# Fitting a nanobody to the loops of a WbqC family protein

How do you hold on to a loop made largely of rings and bare backbone? On this bacterial WbqC family protein, phenylalanines and prolines offer nonpolar surface, while neighboring glycines expose backbone that can take hydrogen bonds. All structures and binding effects here are computed predictions, not experimental measurements.

Target sequence: MKRIACHQPNFFPHLGFFRKLLMADVFVILDDVQFSRRSYTQRTLIKIQHTGKWLTVPVIKKGKYYQKIADVRIDNTRHWKKDHLMTFYYHYRAADYFDEIYPLLKDVYSEDFEFLMDFNMKGIRMIMSYLGIDKEFILSSELGIDKKGSEKILGIVKSLGGSVYVSGRGGSAYLVEEDFEREGIRIEFYPYPEPYPQLGFGFIKGLSIVDALFNIGMDTRRLIEP

Starting nanobody: QVKLEESGGGLVQAGGSLRLSCAASGRWDIINQVGWFRQTPGKERELVAAIYLKDGRTHYADSVKGRFTISRDNAKSTVYLQMNSLKPEDTAVYYCAAANYREYETYWGPGTQVTVSS

The predicted pose of the binder on its target:
Amino acid sequence: MKRIACHQPNFFPHLGFFRKLLMADVFVILDDVQFSRRSYTQRTLIKIQHTGKWLTVPVIKKGKYYQKIADVRIDNTRHWKKDHLMTFYYHYRAADYFDEIYPLLKDVYSEDFEFLMDFNMKGIRMIMSYLGIDKEFILSSELGIDKKGSEKILGIVKSLGGSVYVSGRGGSAYLVEEDFEREGIRIEFYPYPEPYPQLGFGFIKGLSIVDALFNIGMDTRRLIEP
Amino acid sequence: QVKLEESGGGLVQAGGSLRLSCAASGRWDIINQVGWFRQTPGKERELVAAIYLKDGRTHYADSVKGRFTISRDNAKSTVYLQMNSLKPEDTAVYYCAAANYREYETYWGPGTQVTVSS
């Protein structure tokens, strides 16, 4: 069985992204799909006491209604890197693993980036390195699949000789399961990760994985293991 | 599944003390964390203090740190908020909240008024 997973190159993604990464034999970065404003490619959710707060990378939008993720440029006229680092410091300085994680985040922000995807991929690779995940990426743009939505995902799986597509539960909203079944490809869905201690009050699901890293460090690896 | 009831509110002079209690009935065993929130008219509820029931780990808002102490008595299904050195700014309705992590549910009490006169 060859397990394929696909995902947009998200900004400090949630736990589900990394669970897919561990479950897959081949992981495809969807760099040639349409960028959506206010998507998880541009922003991620962090926790302030008992609520979520969006942390957003500013992008250049002028005259760009339908651009691929790989073409999105960061608006570096904004002091976004300093603002992000101050936000992490202020809201996570009390977390048990702050001293371990915060320097890693500073390193991600230390380089200048023109393209959003390049910044996002540096963040993803930092998290992989910290958690001991050793995976190679394939870019969907390199596969030459001229399709959209569910048809693109199916085309990717077929082109890579996959027999299983690994999906989060949100995939049921757009995947045409009958088309996969017709091609002899099984869709595997994975459950939500276990809750973990967060700062403040309550548990908020869907936060950036950096929330888990700040609060439980390397034990985050346990949450993402299938 | 869980019903919360606050007590111990009232009128107190600045510099005084109050002890709030939050008694739970129902399934205490499914609750991971209990917190105290407060709300003044026209504003959103703000977290004051929280305690994890299993290990006793606590969290405090900066505005109350050093003055308020949250504690638990699991045998009585009760959480307390000891409020010392009270200020007029502490005047609010105080709400107890209990979180069930597995079900993503929060249970709220009806609230108790605390008024601190200058």

Residues are numbered sequentially along each chain, without an antibody numbering scheme. Every edit is to the binder, and each step is compared with the baseline, the best design so far.

## Step 1: Q33N

Should I expect Q33N to leave binding intact, or change it? Change it, for the worse, the prediction says. In CDR1, Q33 hydrogen-bonds to the backbone of target G200 and G202 and rests against F201. Asparagine keeps the amide on a shorter arm, but no reliable pose emerges to explain the loss.

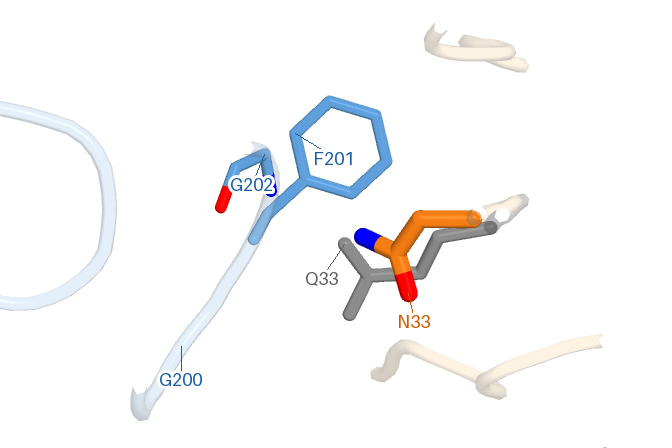
Q33N overlaid on the baseline pose near target G200, F201 and G202, with the old side chain gray, the new one orange and target residues blue. Dashes in these pictures mark polar contacts in a single prediction; the text counts only contacts that most of the models share.

## Step 2: Y101R

Would you expect Y101R to destabilise the complex? Yes, it is likely destabilised. Y101 in CDR3 lies against target P195, G202 and F203. The variant's placement is uncertain, but a flexible, charged arginine plausibly suits this nonpolar patch less than a ring does.

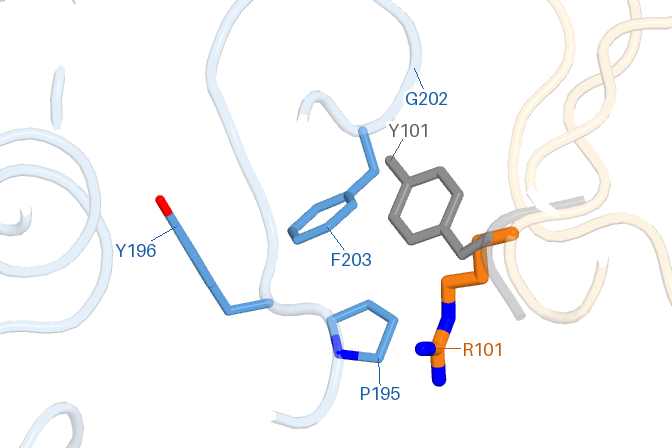
Y101R overlaid on the baseline pose near target P195, Y196, G202 and F203.

## Step 3: Q33F

What is the expected binding outcome of Q33F? Probably much diminished binding, with no dependable pose. Phenylalanine is bulkier than glutamine and has no amide, so it presumably forfeits the hydrogen bonds to the target's glycine backbone.

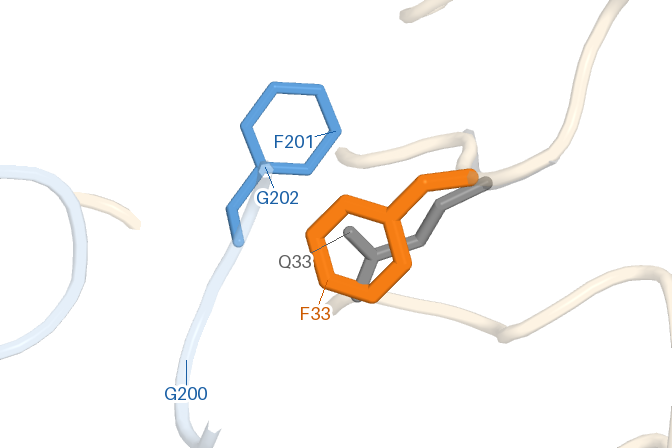
Q33F overlaid on the baseline pose near target G200, F201 and G202.

## Step 4: G35L, A50E, Y52R, Y101Q

Could G35L, A50E, Y52R and Y101Q together cost the binder some grip? Yes, the predicted grip loosens greatly. Binder G35 and A50 graze target F201, while Y52 in CDR2 rests on target P197 and hydrogen-bonds to the Q198 backbone. The edits add bulk and charge and remove two rings. No convincing pose results, and no single edit can be blamed.

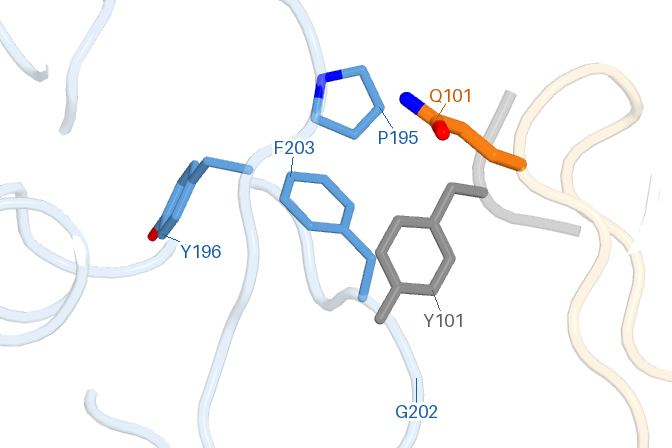
Y101Q overlaid on the baseline pose near target P195, Y196, G202 and F203.

## Step 5: G35L, A99G, Y101Q, Y104W

Should I expect G35L, A99G, Y101Q and Y104W to leave binding intact? No, predicted binding is far worse, and the pose is unresolved. In CDR3, A99 loses the methyl that touches target F201, and Y104, against target F203 and K205, grows larger. G35L and Y101Q recur from step 4, making them suspects, though neither is isolated.

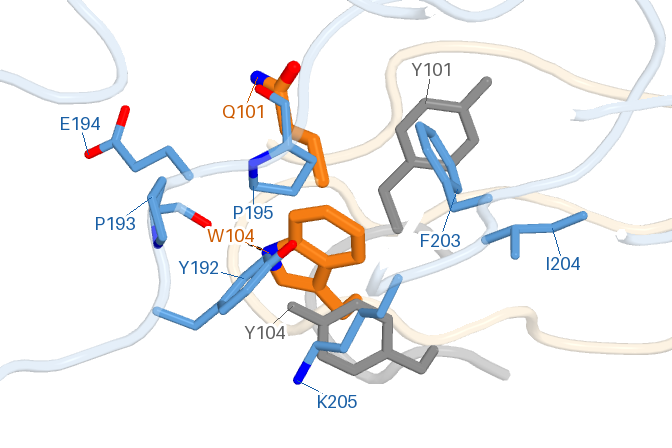
Y104W and Y101Q with target Y192, P193, E194, P195, F203, I204 and K205.

## Step 6: A50L, R57Y, A99Q, Y101V

Would you expect A50L, R57Y, A99Q and Y101V to destabilise the complex? Yes, probably severely. Both alanines beside target F201 grow, binder position 101 loses its ring, and R57 in CDR2, which only brushes target P197, turns aromatic. Crowding is possible, but there is no trustworthy pose and the effects cannot be separated.

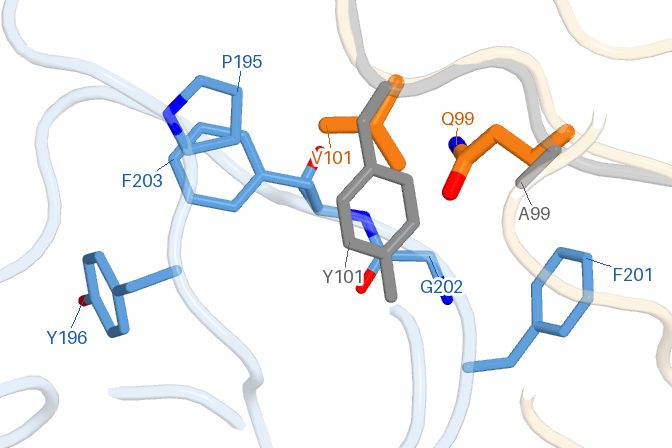
Y101V and A99Q overlaid on the baseline pose near target P195, Y196, F201, G202 and F203.

## Step 7: Y104I

What is the expected binding outcome of Y104I? Probably improved binding. Where tyrosine meets target F203 and K205, isoleucine meets P195, Y196 and P197, whose rings may suit a compact, nonpolar side chain. The whole pose shifts: binder Q33 trades its backbone hydrogen bonds for one to target Q49, framework L47 moves from target G200 to H50, and binder A50 settles against target F201. The gain may therefore be distributed. Y104I joins the baseline.

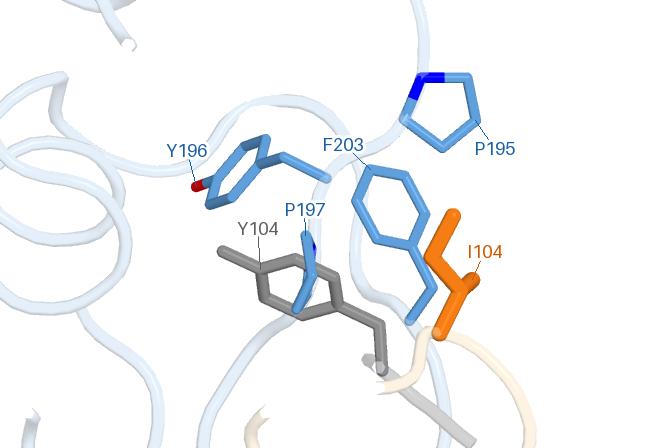
Y104I near target P195, Y196, P197 and F203, with the old binder overlaid on the new pose.

## Step 8: R102A

Could R102A cost the binder some grip? Yes, the modelled grip loosens. In the new baseline, R102 in CDR3 forms a salt bridge with target D96, whereas alanine makes no lasting contact. The pose shifts and binder Q33 returns to the target's glycine backbone, apparently without making up for the lost charge pair.

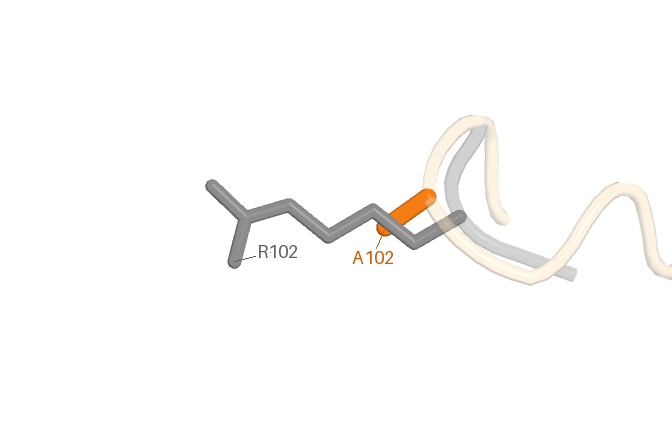
R102A with the old binder overlaid on the new pose and no target residue close enough to draw.

## Step 9: A97Q

Should I expect A97Q to leave binding intact, or change it? Change it, much for the worse in the model. A97 in CDR3 sits against target F201. No firm pose is found, but a longer, polar side chain probably fits poorly beside that ring.

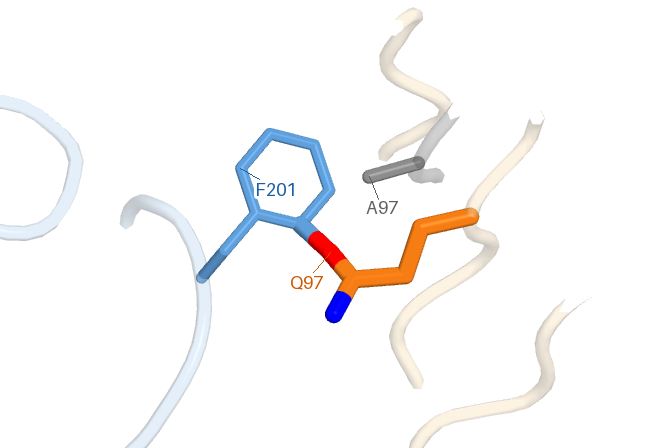
A97Q with target F201.

## Step 10: A50V

Would you expect A50V to destabilise the complex? Yes, it is likely destabilised. Valine keeps this CDR2 contact with target F201. Binder Y52 and H59 gain hydrogen bonds to target Q49 and Y90, respectively, and binder I104 reaches target F203, though H59 stops resting on Q49. These contacts do not explain the loss; the branched side chain may be a tight fit.

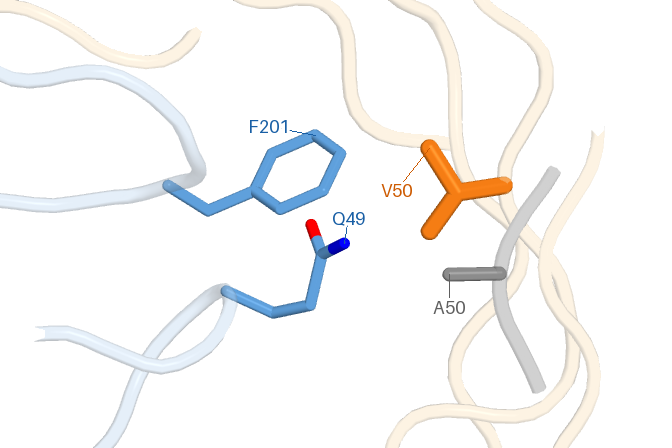
A50V with target Q49 and F201.

## Step 11: A97I

What is the expected binding outcome of A97I? Probably diminished binding, though less severely than with glutamine. Isoleucine still touches target F201, while binder Y101 gains target Q198 and binder I104 loses target P197. Together, the edits at 97 suggest that extra bulk is unwelcome, especially polar bulk.

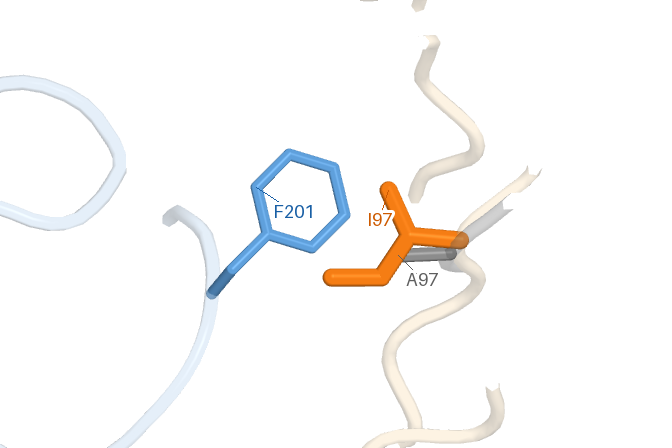
A97I with target F201.

## Step 12: R102L

Could R102L cost the binder some grip? Yes, the computed grip loosens. Leucine exchanges the salt bridge to target D96 for contact with target P195, and the pose shifts much as in step 8. Both uncharged replacements lose, which suggests that arginine's charge matters.

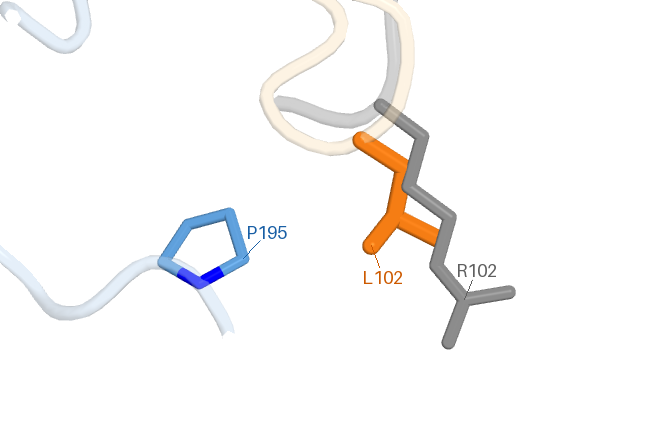
R102L near target P195, with the old binder overlaid on the new pose.

## Step 13: G35A

Should I expect G35A to leave binding intact, or change it? Change it, with a large predicted loss. Glycine in CDR1 only skims target F201. The added methyl presses against the ring, and binder A50 loses its own contact with it. The space above glycine seems necessary for seating F201.

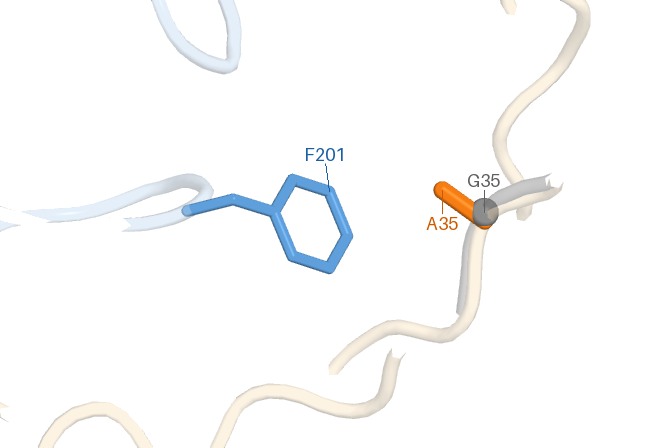
G35A with target F201.

## Step 14: E103H

Would you expect E103H to destabilise the complex? Yes, probably greatly. E103 in CDR3 has only a glancing contact with target P197, and the histidine variant has no clear pose. The contacts leave so large a loss unexplained.

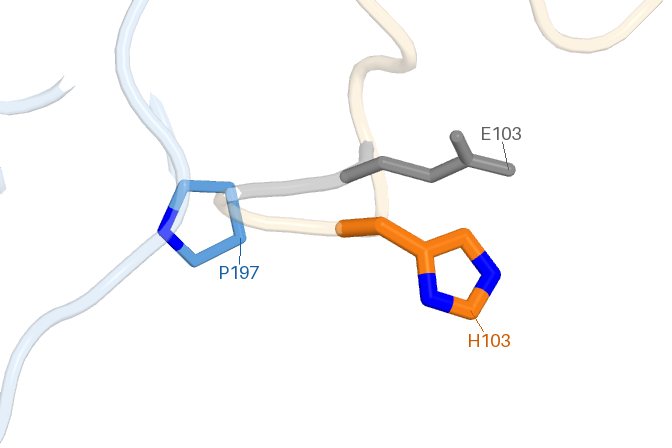
E103H with target P197.

## Step 15: Y101F

What is the expected binding outcome of Y101F? Probably improved binding. In this baseline Y101 rests on target L199, and phenylalanine does the same. Keeping the ring while dropping the hydroxyl may suit that nonpolar neighbor, although the contacts show no difference. Y101F joins the baseline.

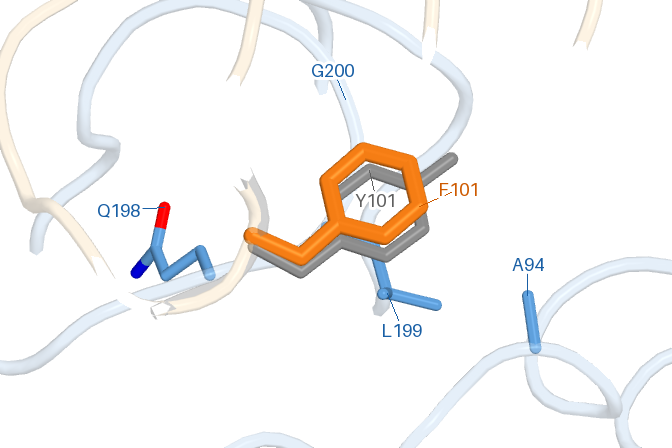
Y101F with target A94, Q198, L199 and G200.

## Step 16: N32D, Q33N, K54D, E103L

Could N32D, Q33N, K54D and E103L together cost the binder some grip? No, the predicted grip tightens. The pose shifts, and N33 hydrogen-bonds to the backbone of target G200 and G202 in place of Q33's bond to target Q49. Binder L47 gains target G200 and F201, binder Y52 regains target P197, and binder R57 leaves the like-charged target R93.

Binder D32, D54 and L103 make no persistent target contact, and no edit can take sole credit. Q33N loses alone in step 1, so its effect appears to depend on context. All four edits are kept.

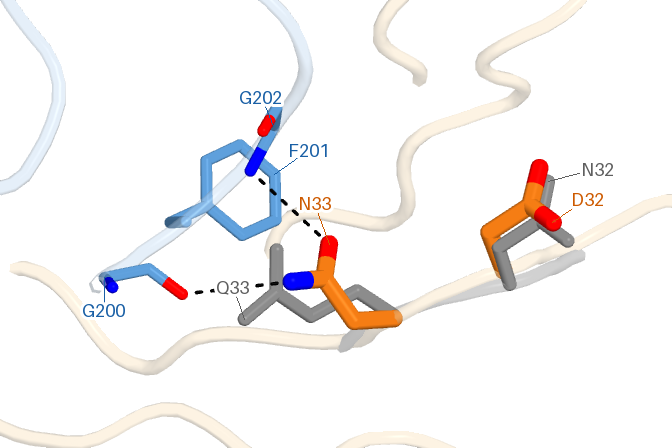
Q33N and N32D near target G200, F201 and G202, with the old binder overlaid on the new pose.

## What this target wants from a binder

The best design overall carries N32D, Q33N, K54D, Y101F, E103L and Y104I. It is predicted to bind far better than the starting nanobody, with a confidently modelled interface.

Final nanobody: QVKLEESGGGLVQAGGSLRLSCAASGRWDIIDNVGWFRQTPGKERELVAAIYLDDGRTHYADSVKGRFTISRDNAKSTVYLQMNSLKPEDTAVYYCAAANFRLIETYWGPGTQVTVSS

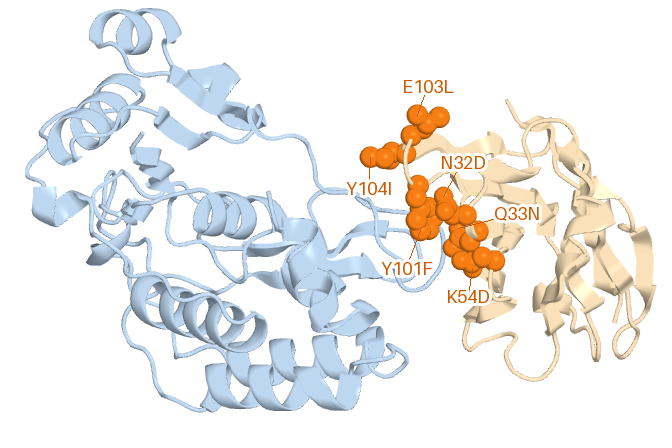
The final complex, with the target pale blue, the binder pale orange and side chains that differ from the start as orange spheres.

The predictions favor a snug pocket for target F201, lined by binder N33, F37, L47, A50, A97, A99 and T106, with glycine at 35 leaving room. They favor an amide at binder position 33, here bonding to the backbone of target G200 and G202. Binder Y52 and H59 support the same loop, though neither is tested alone.

In CDR3, they favor phenylalanine at 101, now against target P195, G202 and F203; arginine at 102, now paired with target E194; and isoleucine at 104, now against target K205. These partners change with the pose, so the kind of side chain is a safer lesson than any one pairing.

The predictions argue against enlarging binder positions 35, 50 or 97, placing phenylalanine at 33 or histidine at 103, and giving up the ring at 101 or the charge at 102.